# Review of an antibody Fv against a Flavobacteriia signal transducing protein

The starting design was an antibody Fv modelled against a signal transducing protein from Flavobacteriia, whose sequence here may represent a single domain.

Target: MKKEHENLKFVTLETFSNLWTAEVVKNRLMEEGIRAHIANPYVNYSFGPTVLEGFRLQVEQDQFLKALNIYKNTLQD

Starting design: VH: QVQLQESGAGLVKPSETLSLTCGVAGGILPGFWESWIRQPPGKGLEWIGEIDEDGTTNYNPSLKSRVTISVDTSKSQFSLKLSSVTAADTAVYYCARTLHTYSSYGLVLYWGQGTLVTVSS VL: DIQMTQSPSILSASVGDRVTITCRASQSIGKNLAWYQQKPGKAPTLVIYDTSNKMSGVPSRFSGTESGTEFTLTISSLQPDDFATYYCQQTYSYPLTFGQGTKLEIK

In silico complex, binder last:
Amino acid sequence: MKKEHENLKFVTLETFSNLWTAEVVKNRLMEEGIRAHIANPYVNYSFGPTVLEGFRLQVEQDQFLKALNIYKNTLQD
Amino acid sequence: QVQLQESGAGLVKPSETLSLTCGVAGGILPGFWESWIRQPPGKGLEWIGEIDEDGTTNYNPSLKSRVTISVDTSKSQFSLKLSSVTAADTAVYYCARTLHTYSSYGLVLYWGQGTLVTVSS
Amino acid sequence: DIQMTQSPSILSASVGDRVTITCRASQSIGKNLAWYQQKPGKAPTLVIYDTSNKMSGVPSRFSGTESGTEFTLTISSLQPDDFATYYCQQTYSYPLTFGQGTKLEIK
Repeated sequence: MKKEHENLKFVTLETFSNLWTAEVVKNRLMEEGIRAHIANPYVNYSFGPTVLEGFRLQVEQDQFLKALNIYKNTLQD
Repeated sequence: QVQLQESGAGLVKPSETLSLTCGVAGGILPGFWESWIRQPPGKGLEWIGEIDEDGTTNYNPSLKSRVTISVDTSKSQFSLKLSSVTAADTAVYYCARTLHTYSSYGLVLYWGQGTLVTVSS
Repeated sequence: DIQMTQSPSILSASVGDRVTITCRASQSIGKNLAWYQQKPGKAPTLVIYDTSNKMSGVPSRFSGTESGTEFTLTISSLQPDDFATYYCQQTYSYPLTFGQGTKLEIK
């Protein structure tokens, strides 16, 4: 029997400079059943956000390829 | 978008150490593994090994005694050292990004362009 | 180690032909098989994962199937862009292993 993975992770699909764009893509992925969230590294800073790190749209590791394909197909529109 | 670019010497003398670096545009990210894969001229693909952002490595058992893979997340780079090379180590060397999921181990998502390393006296 | 055996090693075909390339795993791997396409002087690119799932941009003429430990890549109507070397890879366990490749050539 193939050994099960110990833990699933969220992995970054794309980093956006604009939260609205990240949210639009996130919502599109969730319509297709992808578990997704936007991580913003600045949440851990004492002095507020830094836009230089961007908005990381993350998806569950097992759904990465499905999400990538949905995202890339959307870019071709 | 992730882009990977190999760099290093293209000619290595027998018995010396082959050393390559891969630059990763977009950075070394959690959840992915950074890999080295080689292809001898006119032949198939051989997985050498991989490293994650924490420095955890997995090596092909056939090469394990000669291979060291390292990562420097602050420089967005990872590297390969292959010791005691012979002519059999002549190949195109690719750096790559692989994904491990519940349903798939070691799926190669993105490949560098490759760099030829020739082992010659 | 899981060995992946591809056949044929070289396949000569004409534009418009239906071609099949096979890959046999040395043990059961479920659906854990990927196909890569490599053009001369270029790195491989992922075409199919988990036996039958096509990557974005892969033409509809490409398909993947399996029966037991035998996996098949089919191109239903060969186009000029499809002449390349194809590799299978098991995605089941370490070490990562590839088939020896199938070179698809113009007849």

All structures and binding changes described here were computed, not measured. Numbering runs sequentially along each chain, without an antibody scheme. Binder residues are marked VH or VL, and unmarked residues belong to the target.

The Fv sat mainly along a helical stretch from Gln61 to Asn73. VH Phe32, Leu99, Leu107 and Leu109, with VL Tyr49 and Met55, covered the hydrophobic pair Phe64 and Leu65. On one side, the CDR-H3 backbone hydrogen-bonded to Gln61 and Asp62. On the other, CDR-L2 hydrogen-bonded to Asn69 and Asn73. CDR-H1 lay against the strand residues Val11 and Thr12, while VH Tyr105 and VL Tyr92 reached the target's N-terminus. This design was the first reference, and a mutant replaced the reference only if predicted to bind better.

## VH T101K/Y105S

VH T101K/Y105S was expected to leave affinity about the same and was not kept. VH Lys101 only grazed Asp62, where threonine had rested, and VH Ser105 gave up the tyrosine's contacts with Lys2, Lys3 and His5. The backbone bond from VH Tyr102 to Asp62 also disappeared. These contacts seemed dispensable in this setting.

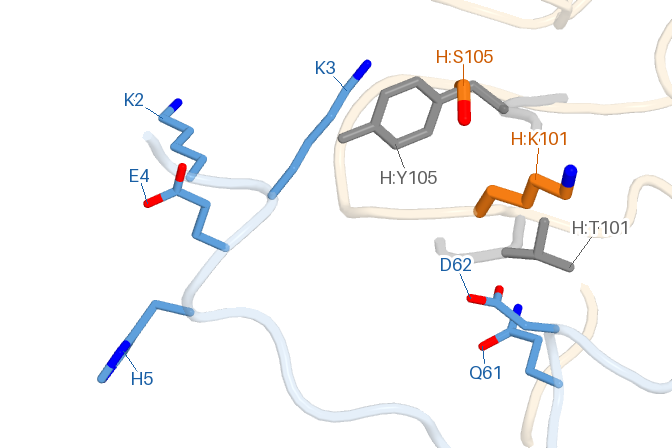
VH T101K/Y105S near Lys2 to His5, Gln61 and Asp62, with old side chains gray, new ones orange and target residues blue. Dashes in these pictures mark polar contacts in a single prediction; the text follows the consensus of the predictions, so the two can differ.

## VH L99W/Y102F/L107K

Predicted engagement by the VH L99W/Y102F/L107K mutant waned sharply, and it could not be placed reliably on the target. Both leucines had touched Leu65, and VH Tyr102 had bonded to Asp62 through its backbone. A bulky tryptophan or charged lysine may have disrupted the hydrophobic centre, but no mutation could be blamed individually.

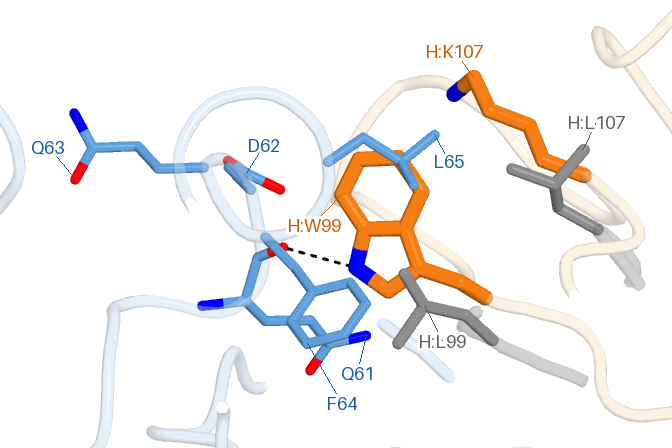
VH L99W and L107K beside Gln61 to Leu65.

## VL K54S

With VL K54S, computed binding was flat against the reference, which stayed in place. Serine made the same backbone hydrogen bond to Asn69 as lysine, suggesting that this CDR-L2 position contributed through its main chain.

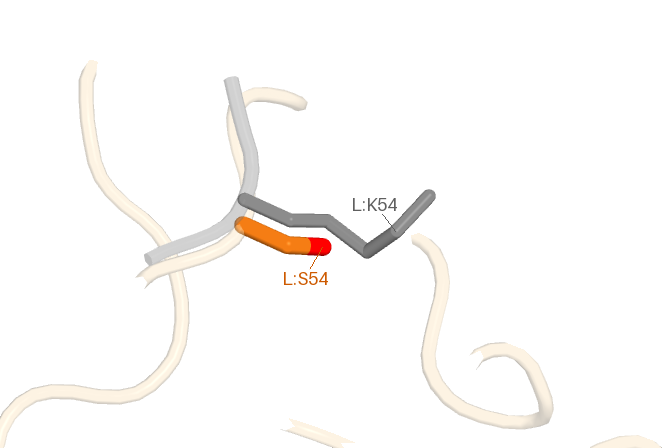
VL K54S, with no target residue near enough to draw.

## VH S103R

VH S103R seemed not to matter for predicted binding and was set aside. The CDR-H3 serine had only brushed Lys2, and arginine found no lasting partner despite its reach.

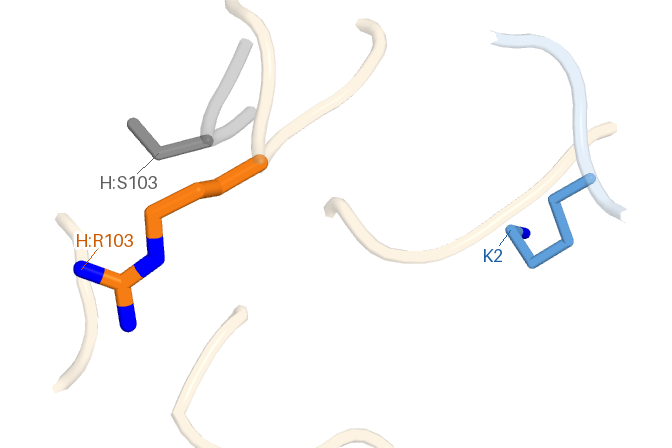
VH S103R near Lys2.

## VH G31I and VL N32S/S56R

With VH G31I and VL N32S/S56R in place, the binder was predicted to fall far short of the reference, and its placement became uncertain. VH Gly31 and VL Asn32 had been marginal contacts, whereas VL Ser56 had fitted against Asn69 and Lys72 and hydrogen-bonded to Asn73. Arginine could have crowded that site, although the other mutations may also have contributed.

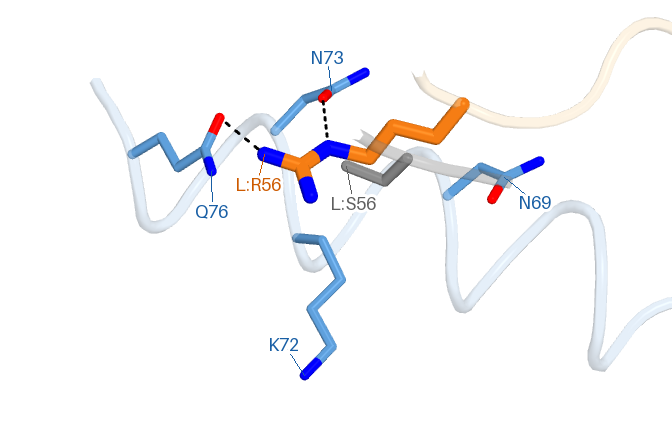
VL S56R beside Asn69, Lys72, Asn73 and Gln76.

## VH L107I

Introducing VH L107I increased predicted affinity, and this mutant became the reference. Both side chains rested against Leu65, so the contacts did not explain the gain. Isoleucine branches closer to the backbone, which may have improved the fit or steadied CDR-H3 while keeping the site hydrophobic.

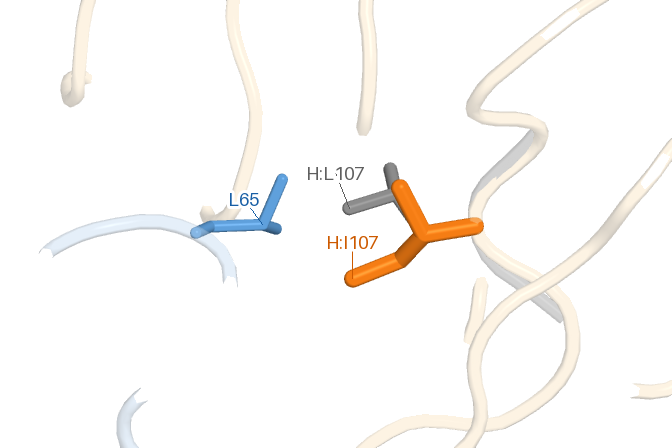
VH L107I beside Leu65.

## VL S93Y

VL S93Y was expected to leave affinity intact and was not carried forward. The CDR-L3 serine had skimmed Met1, and tyrosine made no stable contact, so the added aromatic surface apparently went unused.

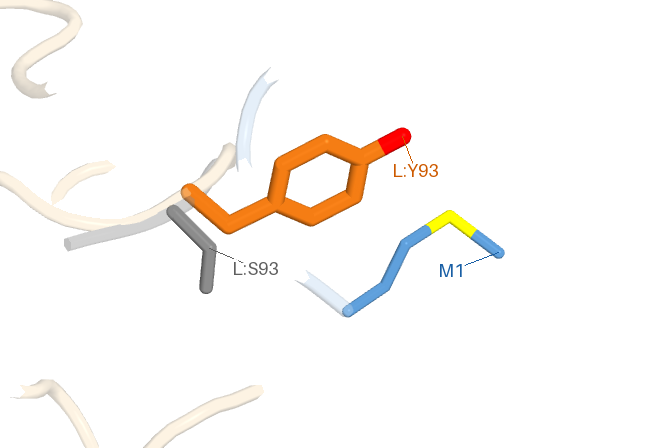
VL S93Y near Met1.

## VH Y105L

Modelled engagement by the VH Y105L mutant persisted essentially unchanged, and the tyrosine stayed. It had leaned on Lys3 in the reference, while leucine held no steady contact. As with the earlier serine, losing this link to the N-terminus appeared to cost little.

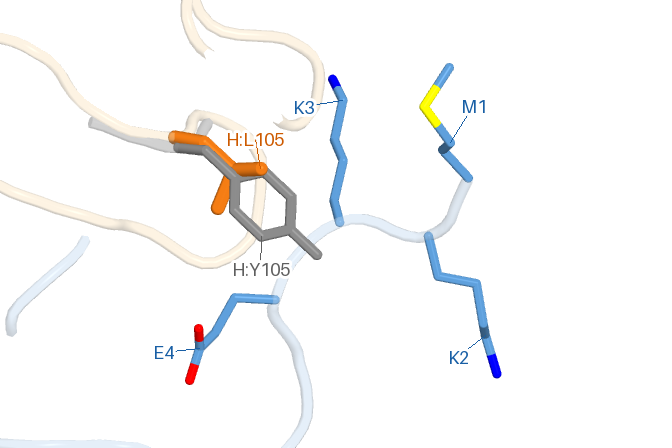
VH Y105L near Met1 to Glu4.

## VH H100N

VH H100N moved predicted binding up and joined VH L107I in the reference. Asparagine preserved histidine's backbone hydrogen bond to Gln61, while a bond that the VH Gly31 backbone had been making to Gln61 was lost. The contacts offered no reason for the improvement, though a smaller polar side chain may have suited the loop better.

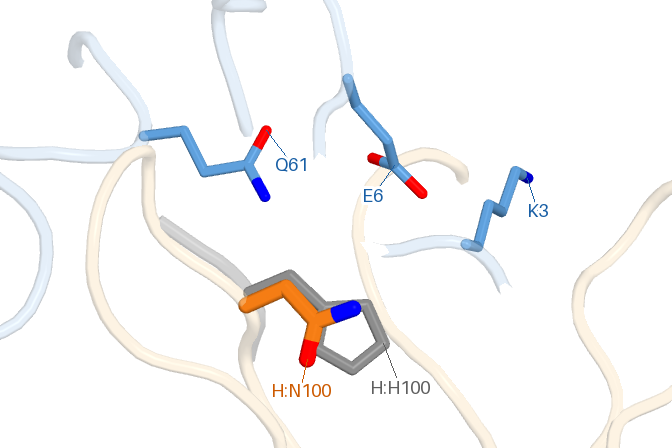
VH H100N with Lys3, Glu6 and Gln61.

## VH Y105D

VH Y105D seemed to hurt predicted binding and was dropped. Tyrosine had lain against Lys3 and Glu4, whereas aspartate scarcely reached Lys2 and Lys3. Contacts changed across CDR-H3: VH Thr101 and Tyr102 picked up Gln61 and VH Ser103 bonded to Asp62, but VH Asn100 lost its bond to Gln61, and VH Ile107 and Leu109 left Leu65. Since serine and leucine had been tolerated here, a charge that unsettled the loop was a likelier cause than the missing ring.

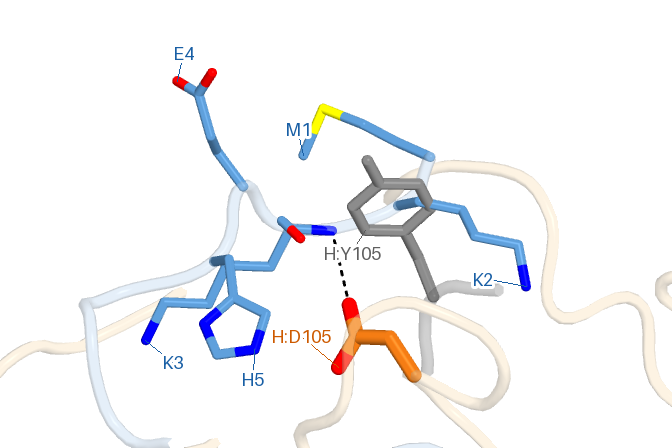
VH Y105D near Met1 to His5.

## VL M55S

Carrying VL M55S, the binder underperformed the reference in the predictions, so methionine was retained. It had spanned Leu65 and Asn69, and serine held neither. Neighbouring VL Ser56 also lost its hydrogen bonds to Asn69 and Asn73, suggesting that the long nonpolar side chain helped seat CDR-L2 on the helix.

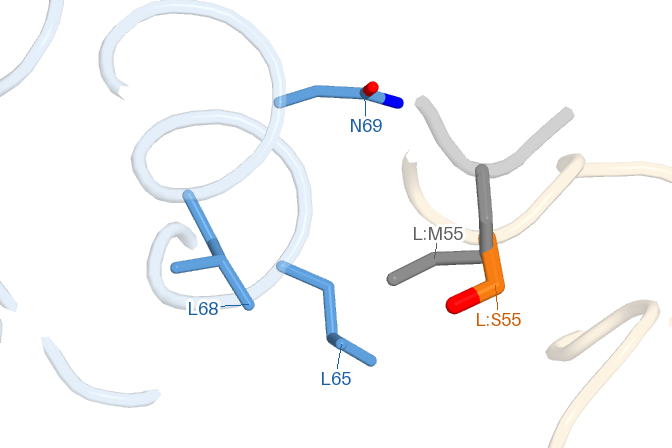
VL M55S beside Leu65, Leu68 and Asn69.

## VH Y102S/L109F

Introducing VH Y102S/L109F raised computed affinity, and both mutations entered the reference. VH Ser102 gave up the tyrosine's contact with Leu8, kept the backbone bond to Asp62 and added a side-chain bond to it, a natural pairing of hydroxyl and carboxylate. VH Phe109 covered Phe64 and Leu65 as leucine had, but with a broader surface. The Fv shifted, and VL Met55 lost touch with Leu65. Either mutation, or both, could have supplied the gain.

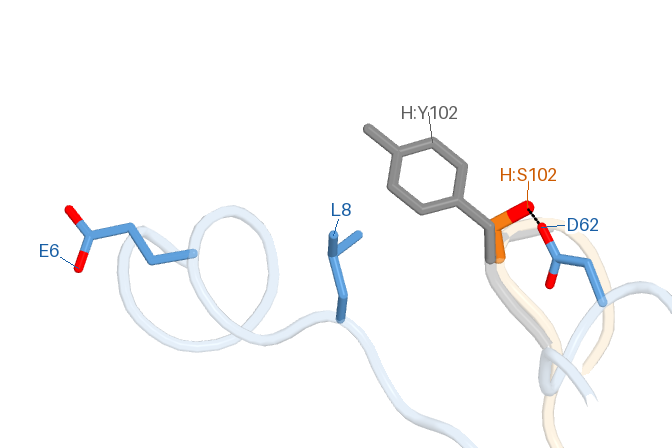
VH Y102S with Glu6, Leu8 and Asp62.

## VH N100L/T101Y and VL Y49F

VH N100L/T101Y with VL Y49F was expected to lower affinity greatly and was discarded. VH Leu100 kept the backbone bond to Gln61, VH Tyr101 touched Gln61 as well as Asp62, and the framework residue VL Phe49 stayed on Leu65. The pose moved, but these contacts did not account for so large a loss. Bulkier, less polar side chains may have fitted poorly beside Gln61 and Asp62, or the missing VL hydroxyl may have mattered.

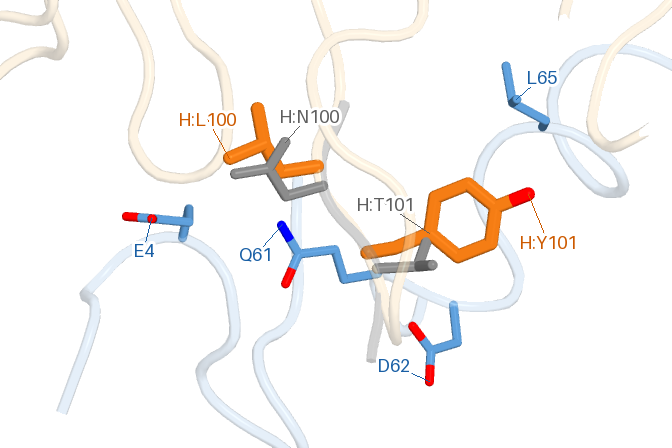
VH N100L/T101Y with Glu4, Gln61, Asp62 and Leu65.

## VH T98S

Predicted engagement by the VH T98S mutant held level, leaving the reference as it was. Although the pose shifted, neither threonine nor serine made a lasting target contact from this position at the base of CDR-H3.

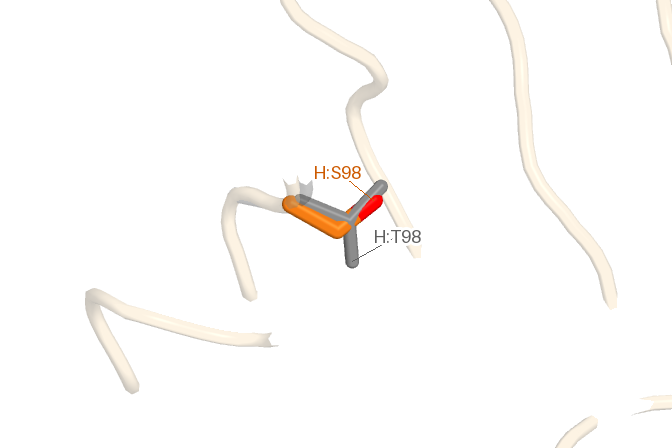
VH T98S, with no target residue within drawing range.

## VH T98S/L99I/Y110I

VH T98S/L99I/Y110I sent computed binding up, and all three mutations were carried forward. VH Ile99 retained Phe64 and Leu65 and also reached Gln61. VH Ser98 remained out of contact, and VH Ile110 lost the tyrosine's faint contacts with Leu68 and Lys72. The Fv resettled, with VH Phe109 now extending to Leu68, so fuller coverage of the helix was a plausible explanation. The neutral result for VH T98S alone pointed toward the other mutations or the combination, without separating them.

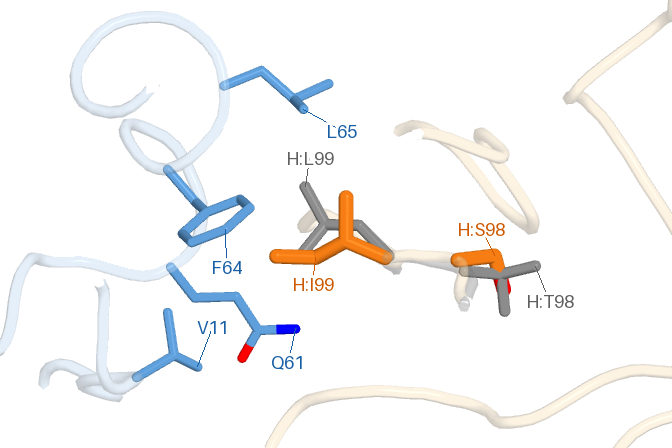
VH T98S and L99I with Val11, Gln61, Phe64 and Leu65.

## VH F32V/S102D and VL S56R

VH F32V/S102D with VL S56R appeared to hurt predicted binding badly and was not kept. In an altered pose, VH Val32 still touched Val11 but no longer reached Phe64. VH Asp102 kept the backbone bond to Asp62 but replaced serine's side-chain bond with a nearby like charge. VL Arg56 held Asn69 and reached Gln76, losing Lys72 and the bond to Asn73. Each change was a credible liability, and their shares remained unresolved.

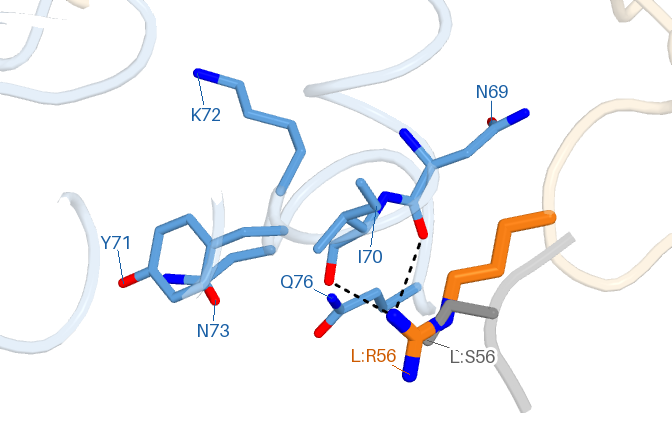
VL S56R with Asn69 to Asn73 and Gln76.

## VH N100H/F109L and VL N32Y

With VH N100H/F109L and VL N32Y in place, the binder was predicted to underperform the reference, which was retained. Both VH mutations restored starting residues. VH His100 kept the backbone bond to Gln61, but VH Leu109 fell short of Leu68, and VH Ile99 lost Gln61. VL position 32 had no steady contact before or after. The loss agreed with the earlier gains involving VH Asn100 and Phe109, though it isolated neither.

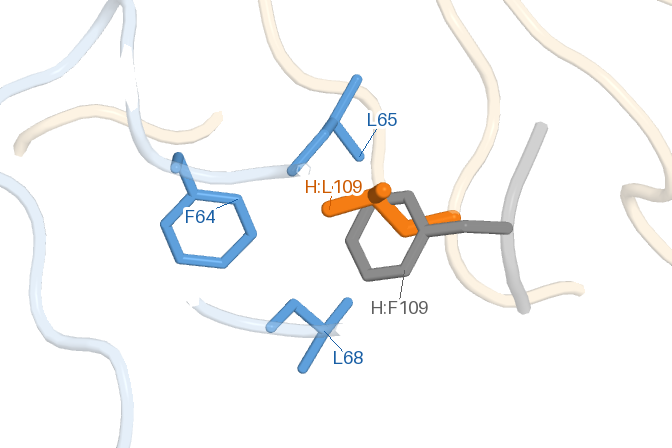
VH F109L beside Phe64, Leu65 and Leu68.

## VH F32Y

Introducing VH F32Y decreased predicted affinity, so phenylalanine stayed. Tyrosine kept Val11 and Phe64 and added a hydrogen bond to the Thr12 backbone, while VH Ile99 gained contact with Val11. The added contacts therefore gave no warning of the loss. Stripping water from a hydroxyl at this largely nonpolar site may have cost more than the new bond returned.

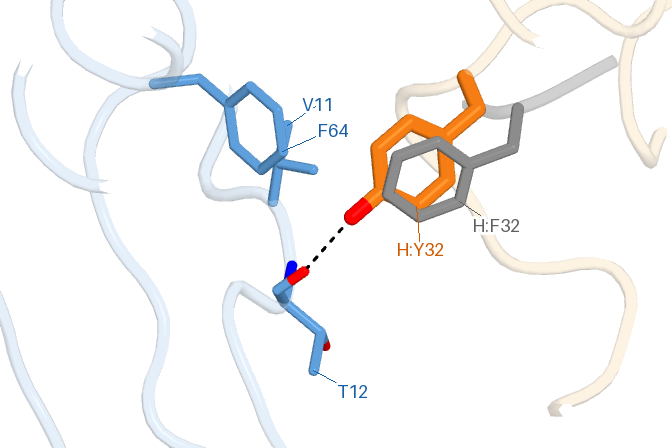
VH F32Y beside Val11, Thr12 and Phe64.

## The final design: VH T98S/L99I/H100N/Y102S/L107I/L109F/Y110I

The best design overall was the reference established by VH T98S/L99I/Y110I. It was predicted to bind far better than the start, with a confidently modelled interface. All its mutations lay in CDR-H3, and VL was unchanged.

Final design: VH: QVQLQESGAGLVKPSETLSLTCGVAGGILPGFWESWIRQPPGKGLEWIGEIDEDGTTNYNPSLKSRVTISVDTSKSQFSLKLSSVTAADTAVYYCARSINTSSSYGIVFIWGQGTLVTVSS VL: DIQMTQSPSILSASVGDRVTITCRASQSIGKNLAWYQQKPGKAPTLVIYDTSNKMSGVPSRFSGTESGTEFTLTISSLQPDDFATYYCQQTYSYPLTFGQGTKLEIK

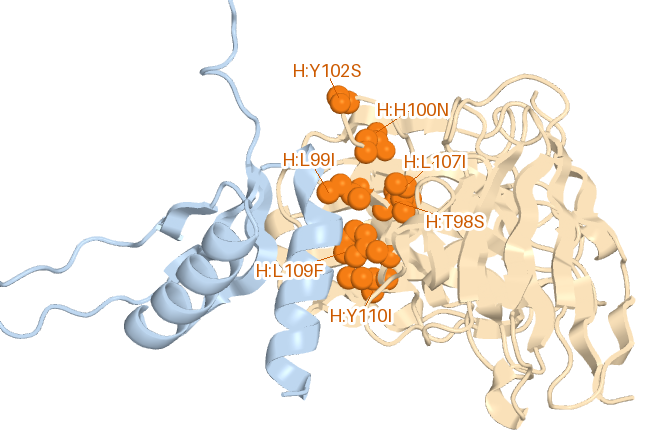
The final complex, with the target pale blue, the binder pale orange and side chains that differ from the start as orange spheres.

## What this target wanted from a binder

The predictions favored close hydrophobic coverage of Phe64 and Leu65, extending to Val11 and Leu68. Isoleucines at VH 99 and 107 and phenylalanines at VH 32 and 109 supplied it, alongside VL Tyr49. Single mutations supported isoleucine over leucine at VH 107 and phenylalanine over tyrosine at VH 32, while the evidence at VH 99 and 109 came from combinations.

On the polar flanks, they favored compact side chains: asparagine at VH 100, whose backbone bonded to Gln61, and serines at VH 102 and VL 56, which bonded to Asp62 and Asn73. The serines were never tested in isolation. At VL 55, methionine was preferred to serine. VH 98 and 103 and VL 54 and 93 tolerated the substitutions tried, and VH 105 tolerated uncharged ones.

The predictions argued against aspartate at VH 105 and an added hydroxyl at VH 32. Combined mutants also cautioned, less directly, against tryptophan or lysine in the hydrophobic centre, bulkier nonpolar or aromatic residues at VH 100 and 101, an acid facing Asp62, and arginine at VL 56.